User: What surface of transcription elongation factor GreA does this 66-residue minibinder cover?

Target: MSRGFVKEDDQEEAPIIPPRAALPAGETNYVTPNGLKELKNEEEALIEERANLDKQNDTERRRAQAVIDGKLKLLRERISTARLLKPEDQPADEVRFGALVELLQNGNKQEFQIVGVDEANVKKQKIAFVAPIAKAVTGKKVGDKVDFKLGEEIRKLEILKITY

Starting binder: MRYRKLRERYDNDGLEALLSENLSEEELEVLAEAMEMFLGVTEEQVDSMSDEEFEAHVRFFRSFLQ

Structure prediction before any mutation:
């Protein structure tokens, strides 16, 4: 343990870059058309933000630029690895990536769209394709049932509708 | 642990006491377990969620339990 000296004010601190939504190792970075559009819009917004930095303090400006550059690096990795899957190329009768799935569970209808990890947003009912519920319904057809253990019960989820 | 009694009953009785006014501690653990089993949400992710994000997850997930 060799470092027993450093004052925090004597060194420039590396910026903390917020991580992006996790993509598990070995998974392909599938994106919907909307997901790809959102990634590219985000890149454009970050480039504009960087160009419009108006900090009078040079240290503060460099820190802001470093954060934006870190975000751009992570984002560009996602864009460069993106594999676009279009709705017109999916089987219409089967749950696959990009599907809007309507389920029946215990008399209640629920729906969500299966999307890429960066597009996932439960508030918009968009679920990442790597999530357990998305994996459980992938490959199913209308009328198929999925058993899902919840506590001491097994809940049956029935596929009611698949839309692309 | 296990979302710490669902984020200590959403920081002492918020979001309509998790959208059911009489959840027992056992029911809170079931809710947390289901969030992990349905959505793959980890304890670390819950710990880092904003209040708005956490509420959205609870609302979405409760819709699958009702």
């Amino acid at each position: 343990m060799s470092r027993g000296f450093v004052k925090e004010d004597d060194q420039e601190e590396a910026p903390i870059i917020p991580p992006r939504a996790a993509l598990p190792a070995g998974e392909t970075n599938y994106v919907t058309p909307n997901g790809l559009k959102e990634l590219k819009n985000e890149e454009e917004a970050l480039i504009e933000e960087r160009a419009n930095l108006d900090k009078q303090n040079d240290t503060e400006r460099r820190r802001a630029q470093a954060v934006i550059d870190g975000k751009l690096k992570l984002l560009r990795e996602r864009i460069s690895t993106a594999r676009l899957l279009k709705p017109e190329d999916q089987p219409a009768d089967e749950v696959r990536f990009g599907a809007l799935v309507e389920l029946l569970q215990n008399g209640n209808k629920q729906e969500f769209q299966i999307v890429g990890v960066d597009e996932a947003n439960v508030k918009k009912q968009k679920i990442a394709f790597v999530a357990p519920i998305a994996k459980a319904v992938t490959g199913k057809k209308v009328g198929d049932k999925v058993d899902f253990k919840l506590g001491e019960e097994i809940r049956k989820l029935e596929i009611l509708k698949i839309t692309y | 642990m296990r979302y710490r009694k669902l984020r200590e009953r959403y920081d002492n009785d918020g979001l309509e006491a998790l959208l059911s006014e009489n959840l027992s501690e056992e029911e809170l653990e079931v809710l947390a377990e289901a969030m992990e089993m349905f959505l793959g949400v980890t304890e670390e992710q819950v710990d880092s969620m904003s209040d708005e994000e956490f509420e959205a997850h609870v609302r979405f997930f409760r819709s699958f339990l009702q």

Expert: It covers a patch of strands, loops and a little helix, where the target's hydrophobic V122, I127, I133, F148 and L150 are joined by polar Q110 and K123. The binder meets it with its first and third helices. All structures and binding outcomes here are computed from models, not measured.

User: Does A56->Q in the binder make the predicted association less stable?

Expert: Probably, yes. A56, in the third helix, rests against the target's K123, and glutamine does too. The longer polar side chain gains no contact, but nothing clearly explains the likely loss. The starting design remains the current lead.

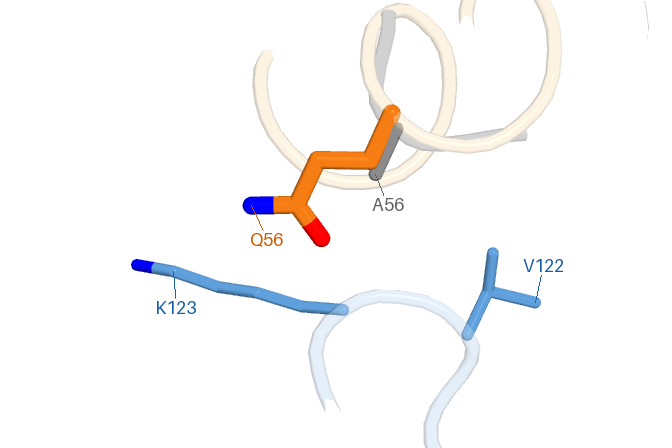
A56->Q beside target V122 and K123, with the old side chain gray, the new one orange and target residues blue. Each close-up shows one of several predicted models, with close polar atoms joined by dashes; the text goes by what most predictions agree on, which may be fewer bonds.

User: Say the change is A56->Y. Gain, loss, or no real change in binding?

Expert: A predicted loss. Where alanine sits against the target's K123, tyrosine has no reliable placement. The ring may be too bulky for this spot.

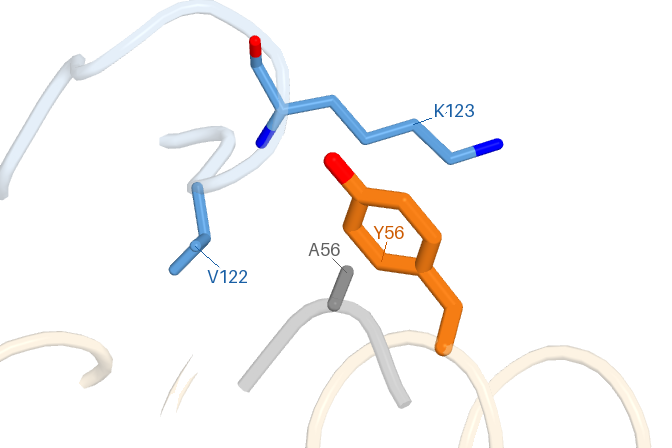
A56->Y with target V122 and K123.

User: Is binding preserved in the F64->Q variant?

Expert: No, predicted binding is greatly reduced. F64, late in the third helix, lies against the target's Q110, whereas the model cannot place glutamine with confidence. This suggests that the position needs a hydrophobic side chain, even beside a polar partner.

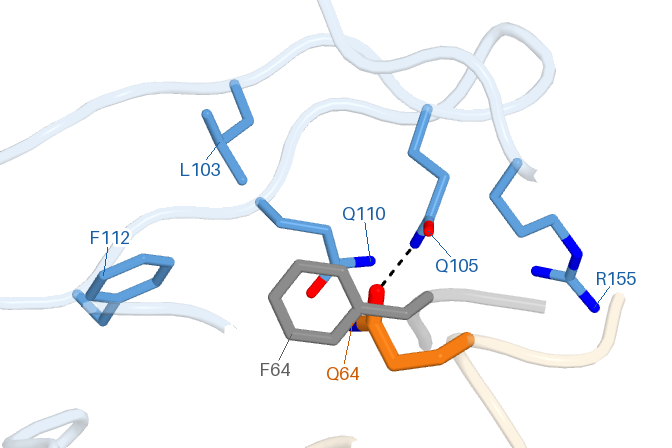
F64->Q among target L103, Q105, Q110, F112 and R155.

User: Does the binder bind better with A34->S and F60->I?

Expert: No, it is predicted to bind worse. In the current lead, A34 in the first helix meets target L150, and F60 in the third meets target V122. Neither replacement has a dependable position. Either the added hydroxyl or the lost ring could disturb hydrophobic packing, and the pair cannot be separated.

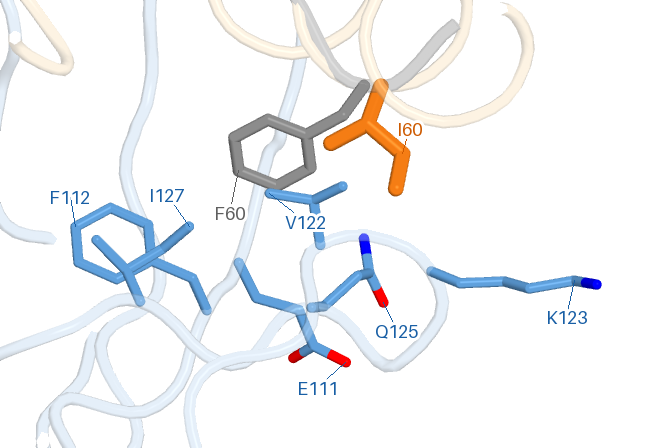
F60->I near target F112, V122 and I127, with the variant laid onto the earlier design's pose.

User: Does the F61->R variant bind less well than the current lead?

Expert: Yes, far less well in the prediction. F61, in the third helix, has no consistent contact with the target, and the arginine variant has no clear bound arrangement. No lost contact explains this, though a long, charged side chain might disrupt the binder's own packing.

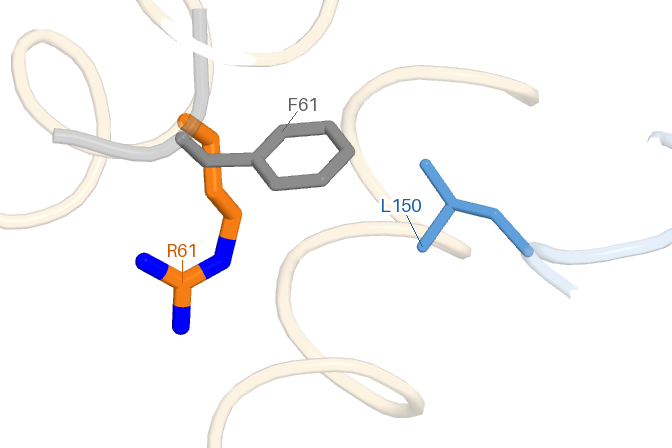
F61->R with target L150.

User: Identify the impact of A56->L with F64->Q on binding strength.

Expert: Computed binding strength decreases sharply. The original residues lean on target K123 and Q110, respectively, while both replacements are uncertainly placed. F64->Q causes a large drop alone, so it could account for this one, leaving leucine's effect unknown.

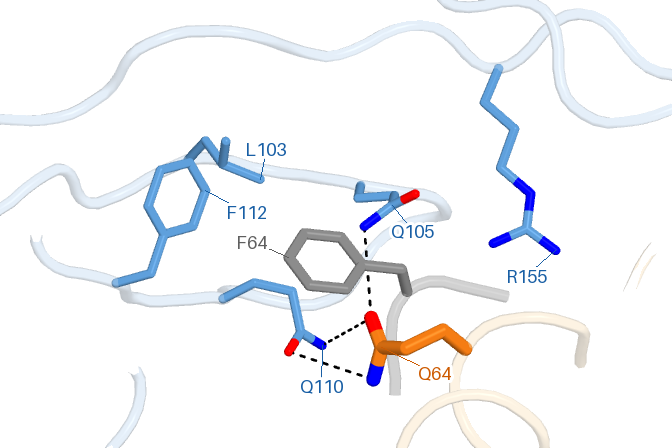
F64->Q near target Q105, Q110 and F112.

User: Does L65->D make the association less stable?

Expert: No, predicted stability is about the same. L65, at the end of the third helix, only grazes the target's R155, while negatively charged aspartate forms a salt bridge with it. Elsewhere, binder M37 loses contact with target F148. That loss, or the cost of stripping water from the charges, may offset the bridge. The change is not kept.

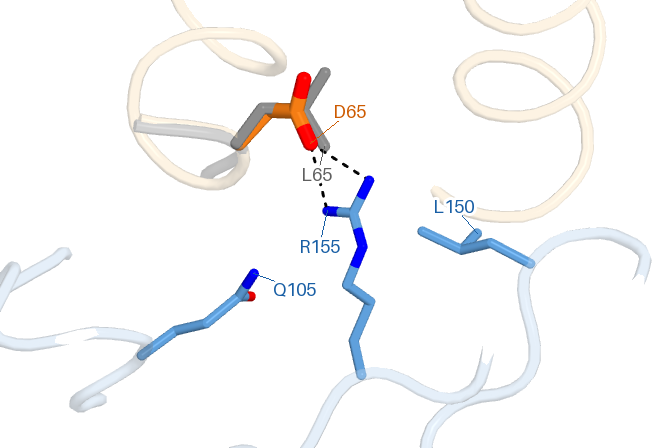
L65->D with target Q105, L150 and R155.

User: Does the binder bind better with F38->I?

Expert: Yes, it is predicted to bind better, and this variant becomes the current lead. At this first-helix position, both residues nestle against target I133 and F148 and share a backbone-to-backbone hydrogen bond with I133. The partners are unchanged, so the gain may come from a better fit of the smaller, branched side chain.

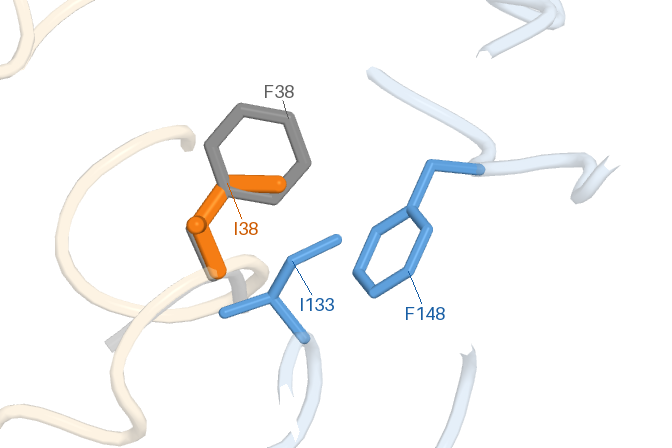
F38->I with target I133 and F148.

User: Say we add E36->L and H57->Y. Gain, loss, or no real change?

Expert: A loss in modelled binding. Position 36, in the first helix, skims target P132 before and after, and position 57, in the third, stays against target V122. However, binder M37 loses the contact with target L150 that it has in the current lead. A small shift of the interface may be responsible, but neither change can be singled out.

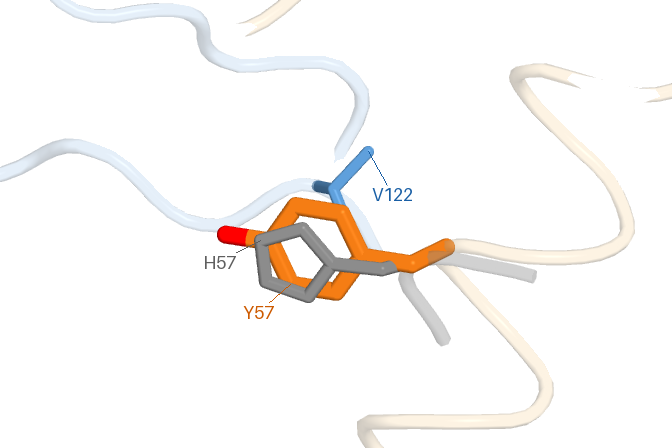
H57->Y with target V122.

User: Is binding preserved in the F64->L variant?

Expert: Yes, it is expected to be essentially preserved. In the current lead, F64 makes a backbone hydrogen bond to target R155. Leucine instead rests on target Q110, and binder L65 gains contact with target L150. Set beside the glutamine result, this suggests that hydrophobic character matters more here than an aromatic ring. The current lead keeps F64.

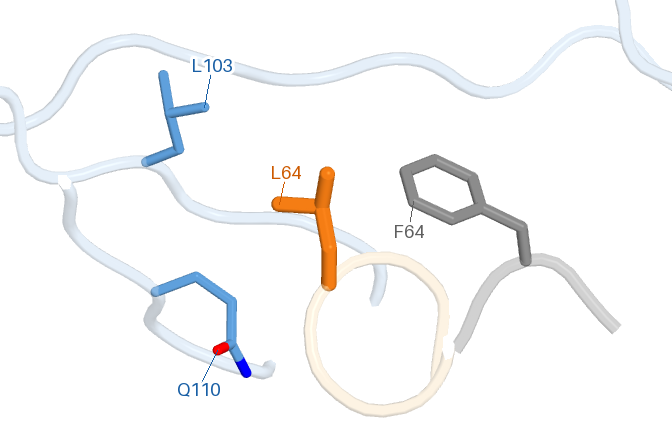
F64->L near target L103 and Q110, with the old binder laid onto the new pose.

User: Does the binder bind better with S48->R?

Expert: No, predicted binding is about the same. S48, in the second helix, has no lasting target contact, and arginine only brushes target P19. Binder M37 also comes away from target L150. Position 48 seems too peripheral to offer much, and serine stays.

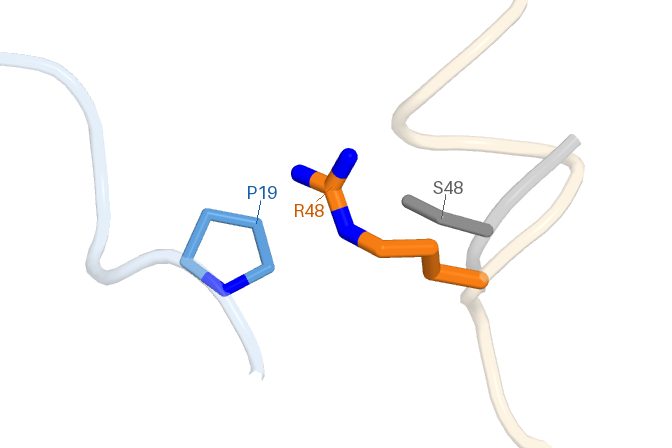
S48->R with target P19.

User: Does the variant with L39->P and F64->H bind less well than the current lead?

Expert: Yes, it is predicted to bind far less well. L39, in the first helix, packs against target I127, and F64 hydrogen-bonds through its backbone to target R155. Neither replacement can be placed reliably. Proline lacks the backbone NH used in helical hydrogen bonds, and histidine is more polar than phenylalanine, so either could contribute.

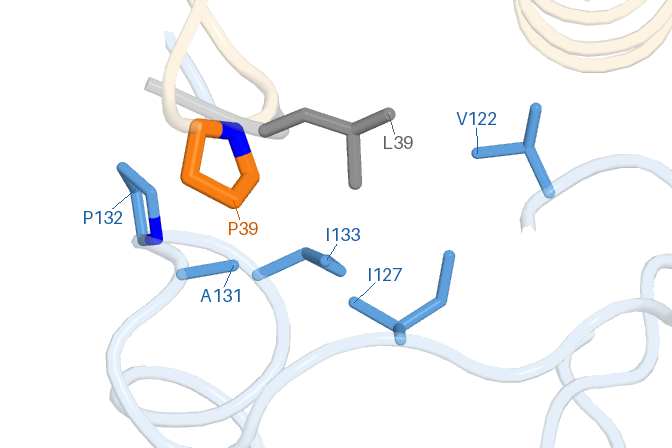
L39->P near target V122, I127 and I133, with the variant laid onto the earlier design's pose.

User: What is the impact of E33->D with L39->P on binding strength?

Expert: Predicted strength falls steeply. E33, in the first helix, lies along target L150 and hydrogen-bonds to the backbone of target G151, while L39 meets target I127. The variant's bound geometry is unresolved. Shorter aspartate may not reach as far, and proline is suspect because both variants carrying it fare badly, but neither change appears alone.

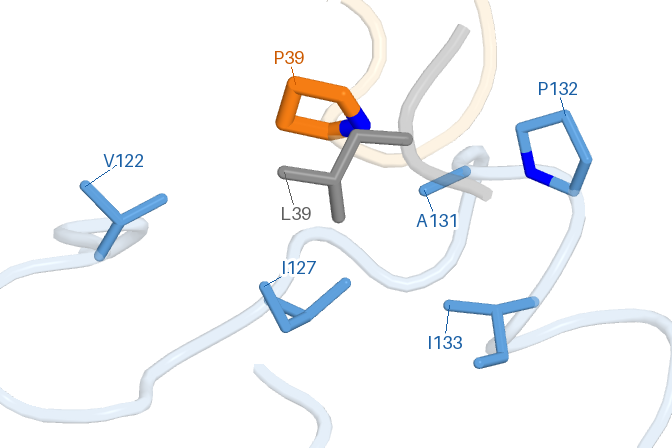
L39->P among target V122, I127, A131, P132 and I133.

User: Do A34->W and H57->I make the association less stable?

Expert: Yes, the modelled association becomes less stable. Both positions keep their target partners, L150 and V122, and binder F64 gains a backbone hydrogen bond to target Q105. But binder E33 and M37 lose target L150, and binder L39 loses target I127. Bulky tryptophan may prop the first helix away, although isoleucine could also play a part.

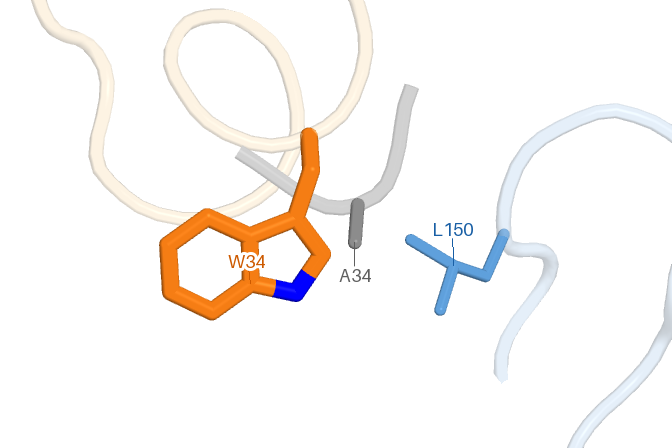
A34->W with target L150.

User: Suppose the change is L39->S. Gain, loss, or no real change?

Expert: A predicted loss of binding. Leucine's packing against target I127 gives way to glancing contact with target V122, I127 and A131. The backbone hydrogen bond with target I133 moves from binder I38 to M37, which also meets target P132, and binder F64 gains a backbone bond to target Q105. Serine is probably too small and polar to fill leucine's place.

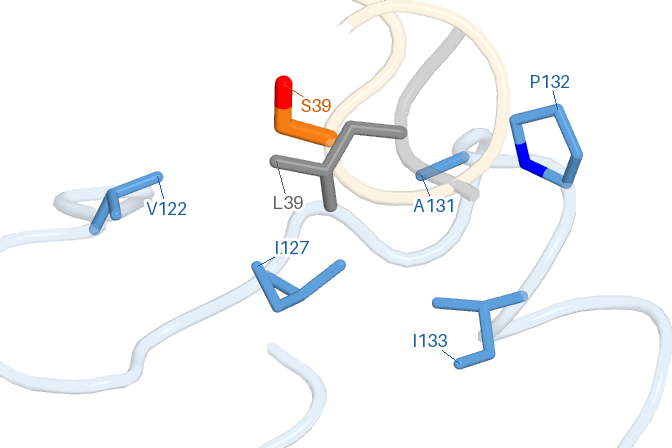
L39->S near target V122, I127 and A131.

User: Is binding preserved with L39->E?

Expert: No, computed binding is reduced. Glutamate gives up leucine's close fit on target I127 and merely skirts it and target V122, A131 and P132. Binder F64 gains a backbone hydrogen bond to target Q105 and contact with target F112, apparently without compensating. A charge likely suits this nonpolar patch poorly.

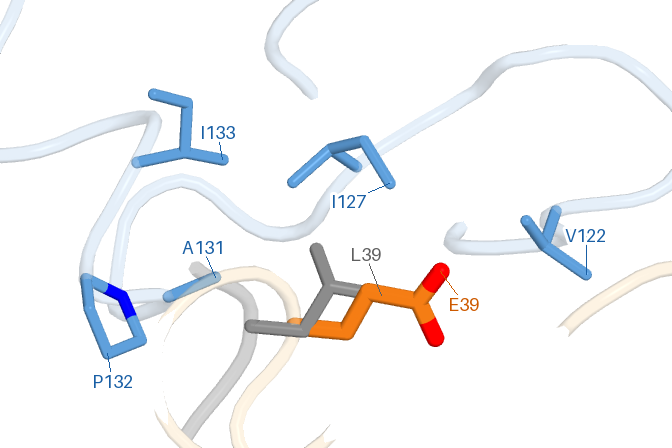
L39->E near target V122, I127, A131 and P132.

User: Does the binder bind better with L39->F?

Expert: No, it is predicted to bind worse. Phenylalanine keeps target I127 and adds V122. Binder F64 gains target I133 and L157 but loses its backbone hydrogen bond to R155, while binder L65 gains target L150. More contacts need not mean a better fit: with serine and glutamate also falling short, the site seems to favor leucine's shape as well as its hydrophobicity.

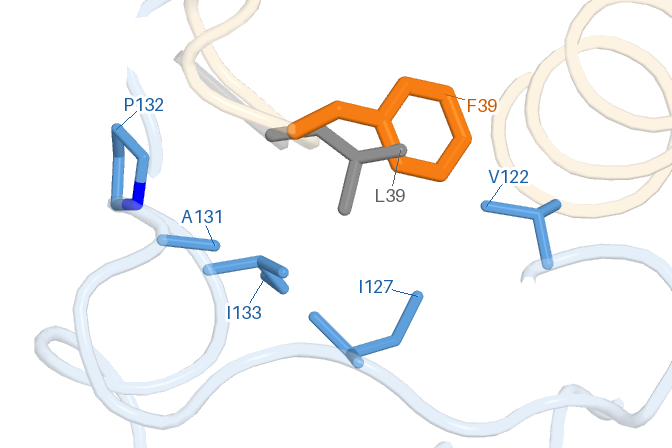
L39->F near target V122, I127 and I133.

User: Does the variant with R4->E and F61->A bind less well than the current lead?

Expert: No, it is predicted to bind far better, and it becomes the current lead. Neither position 4, in a loop, nor position 61 touches the target consistently, before or after. The gains lie elsewhere in the third helix, where binder E52, A56 and F60 add packing against target K123, V122 and F112, respectively. A small residue at 61 might let that helix settle in a way that phenylalanine and arginine do not. The charge reversal at 4 could also help, so neither change gets sole credit.

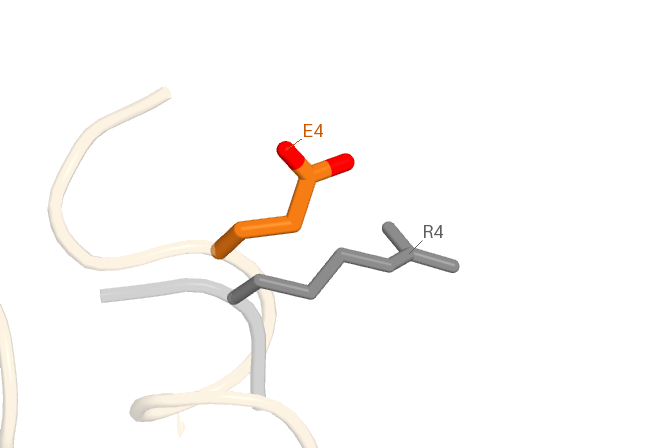
R4->E, with no target residue close enough to be drawn.

User: Which design is best overall?

Expert: The one carrying R4->E, F38->I and F61->A. It is predicted to bind far better than the start, with a confidently modelled interface.

Final binder: MRYEKLRERYDNDGLEALLSENLSEEELEVLAEAMEMILGVTEEQVDSMSDEEFEAHVRFARSFLQ

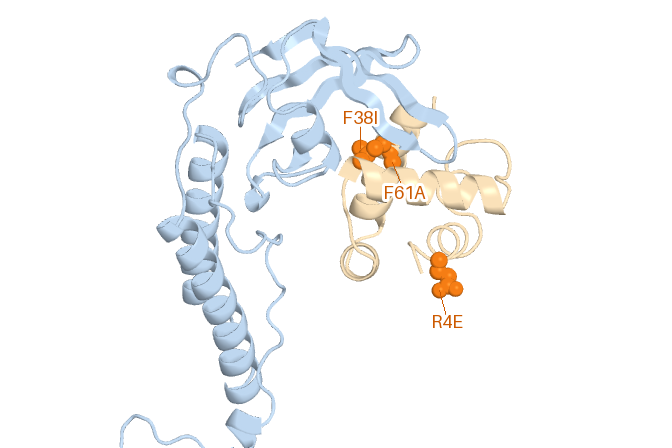
The final complex, with the target pale blue, the binder pale orange and the side chains from R4->E, F38->I and F61->A as orange spheres.

User: What does this target want from a binder?

Expert: The predictions favor closely fitted hydrophobic side chains on two helices. In the first, small A34 joins E33 and M37 on target L150, branched I38 meets target I133 and F148 with a backbone hydrogen bond to I133, and L39 covers target I127.

In the third, small A56, H57 and aromatic F60 gather around target V122, and acidic E52 forms a salt bridge with target K123. Position 64 favors a large hydrophobic residue, phenylalanine or leucine. Binder residues 63 to 66 add hydrogen bonds, mostly through their backbone, to target Q105, N106, Q110 and R155. Away from direct contact, E4 and A61 are favored as a pair.

The predictions argue against serine, glutamate or phenylalanine at binder position 39, tyrosine and probably glutamine at 56, arginine at 61 and glutamine at 64. Proline at 39 and tryptophan at 34 also look unfavorable, though both appear only alongside other changes.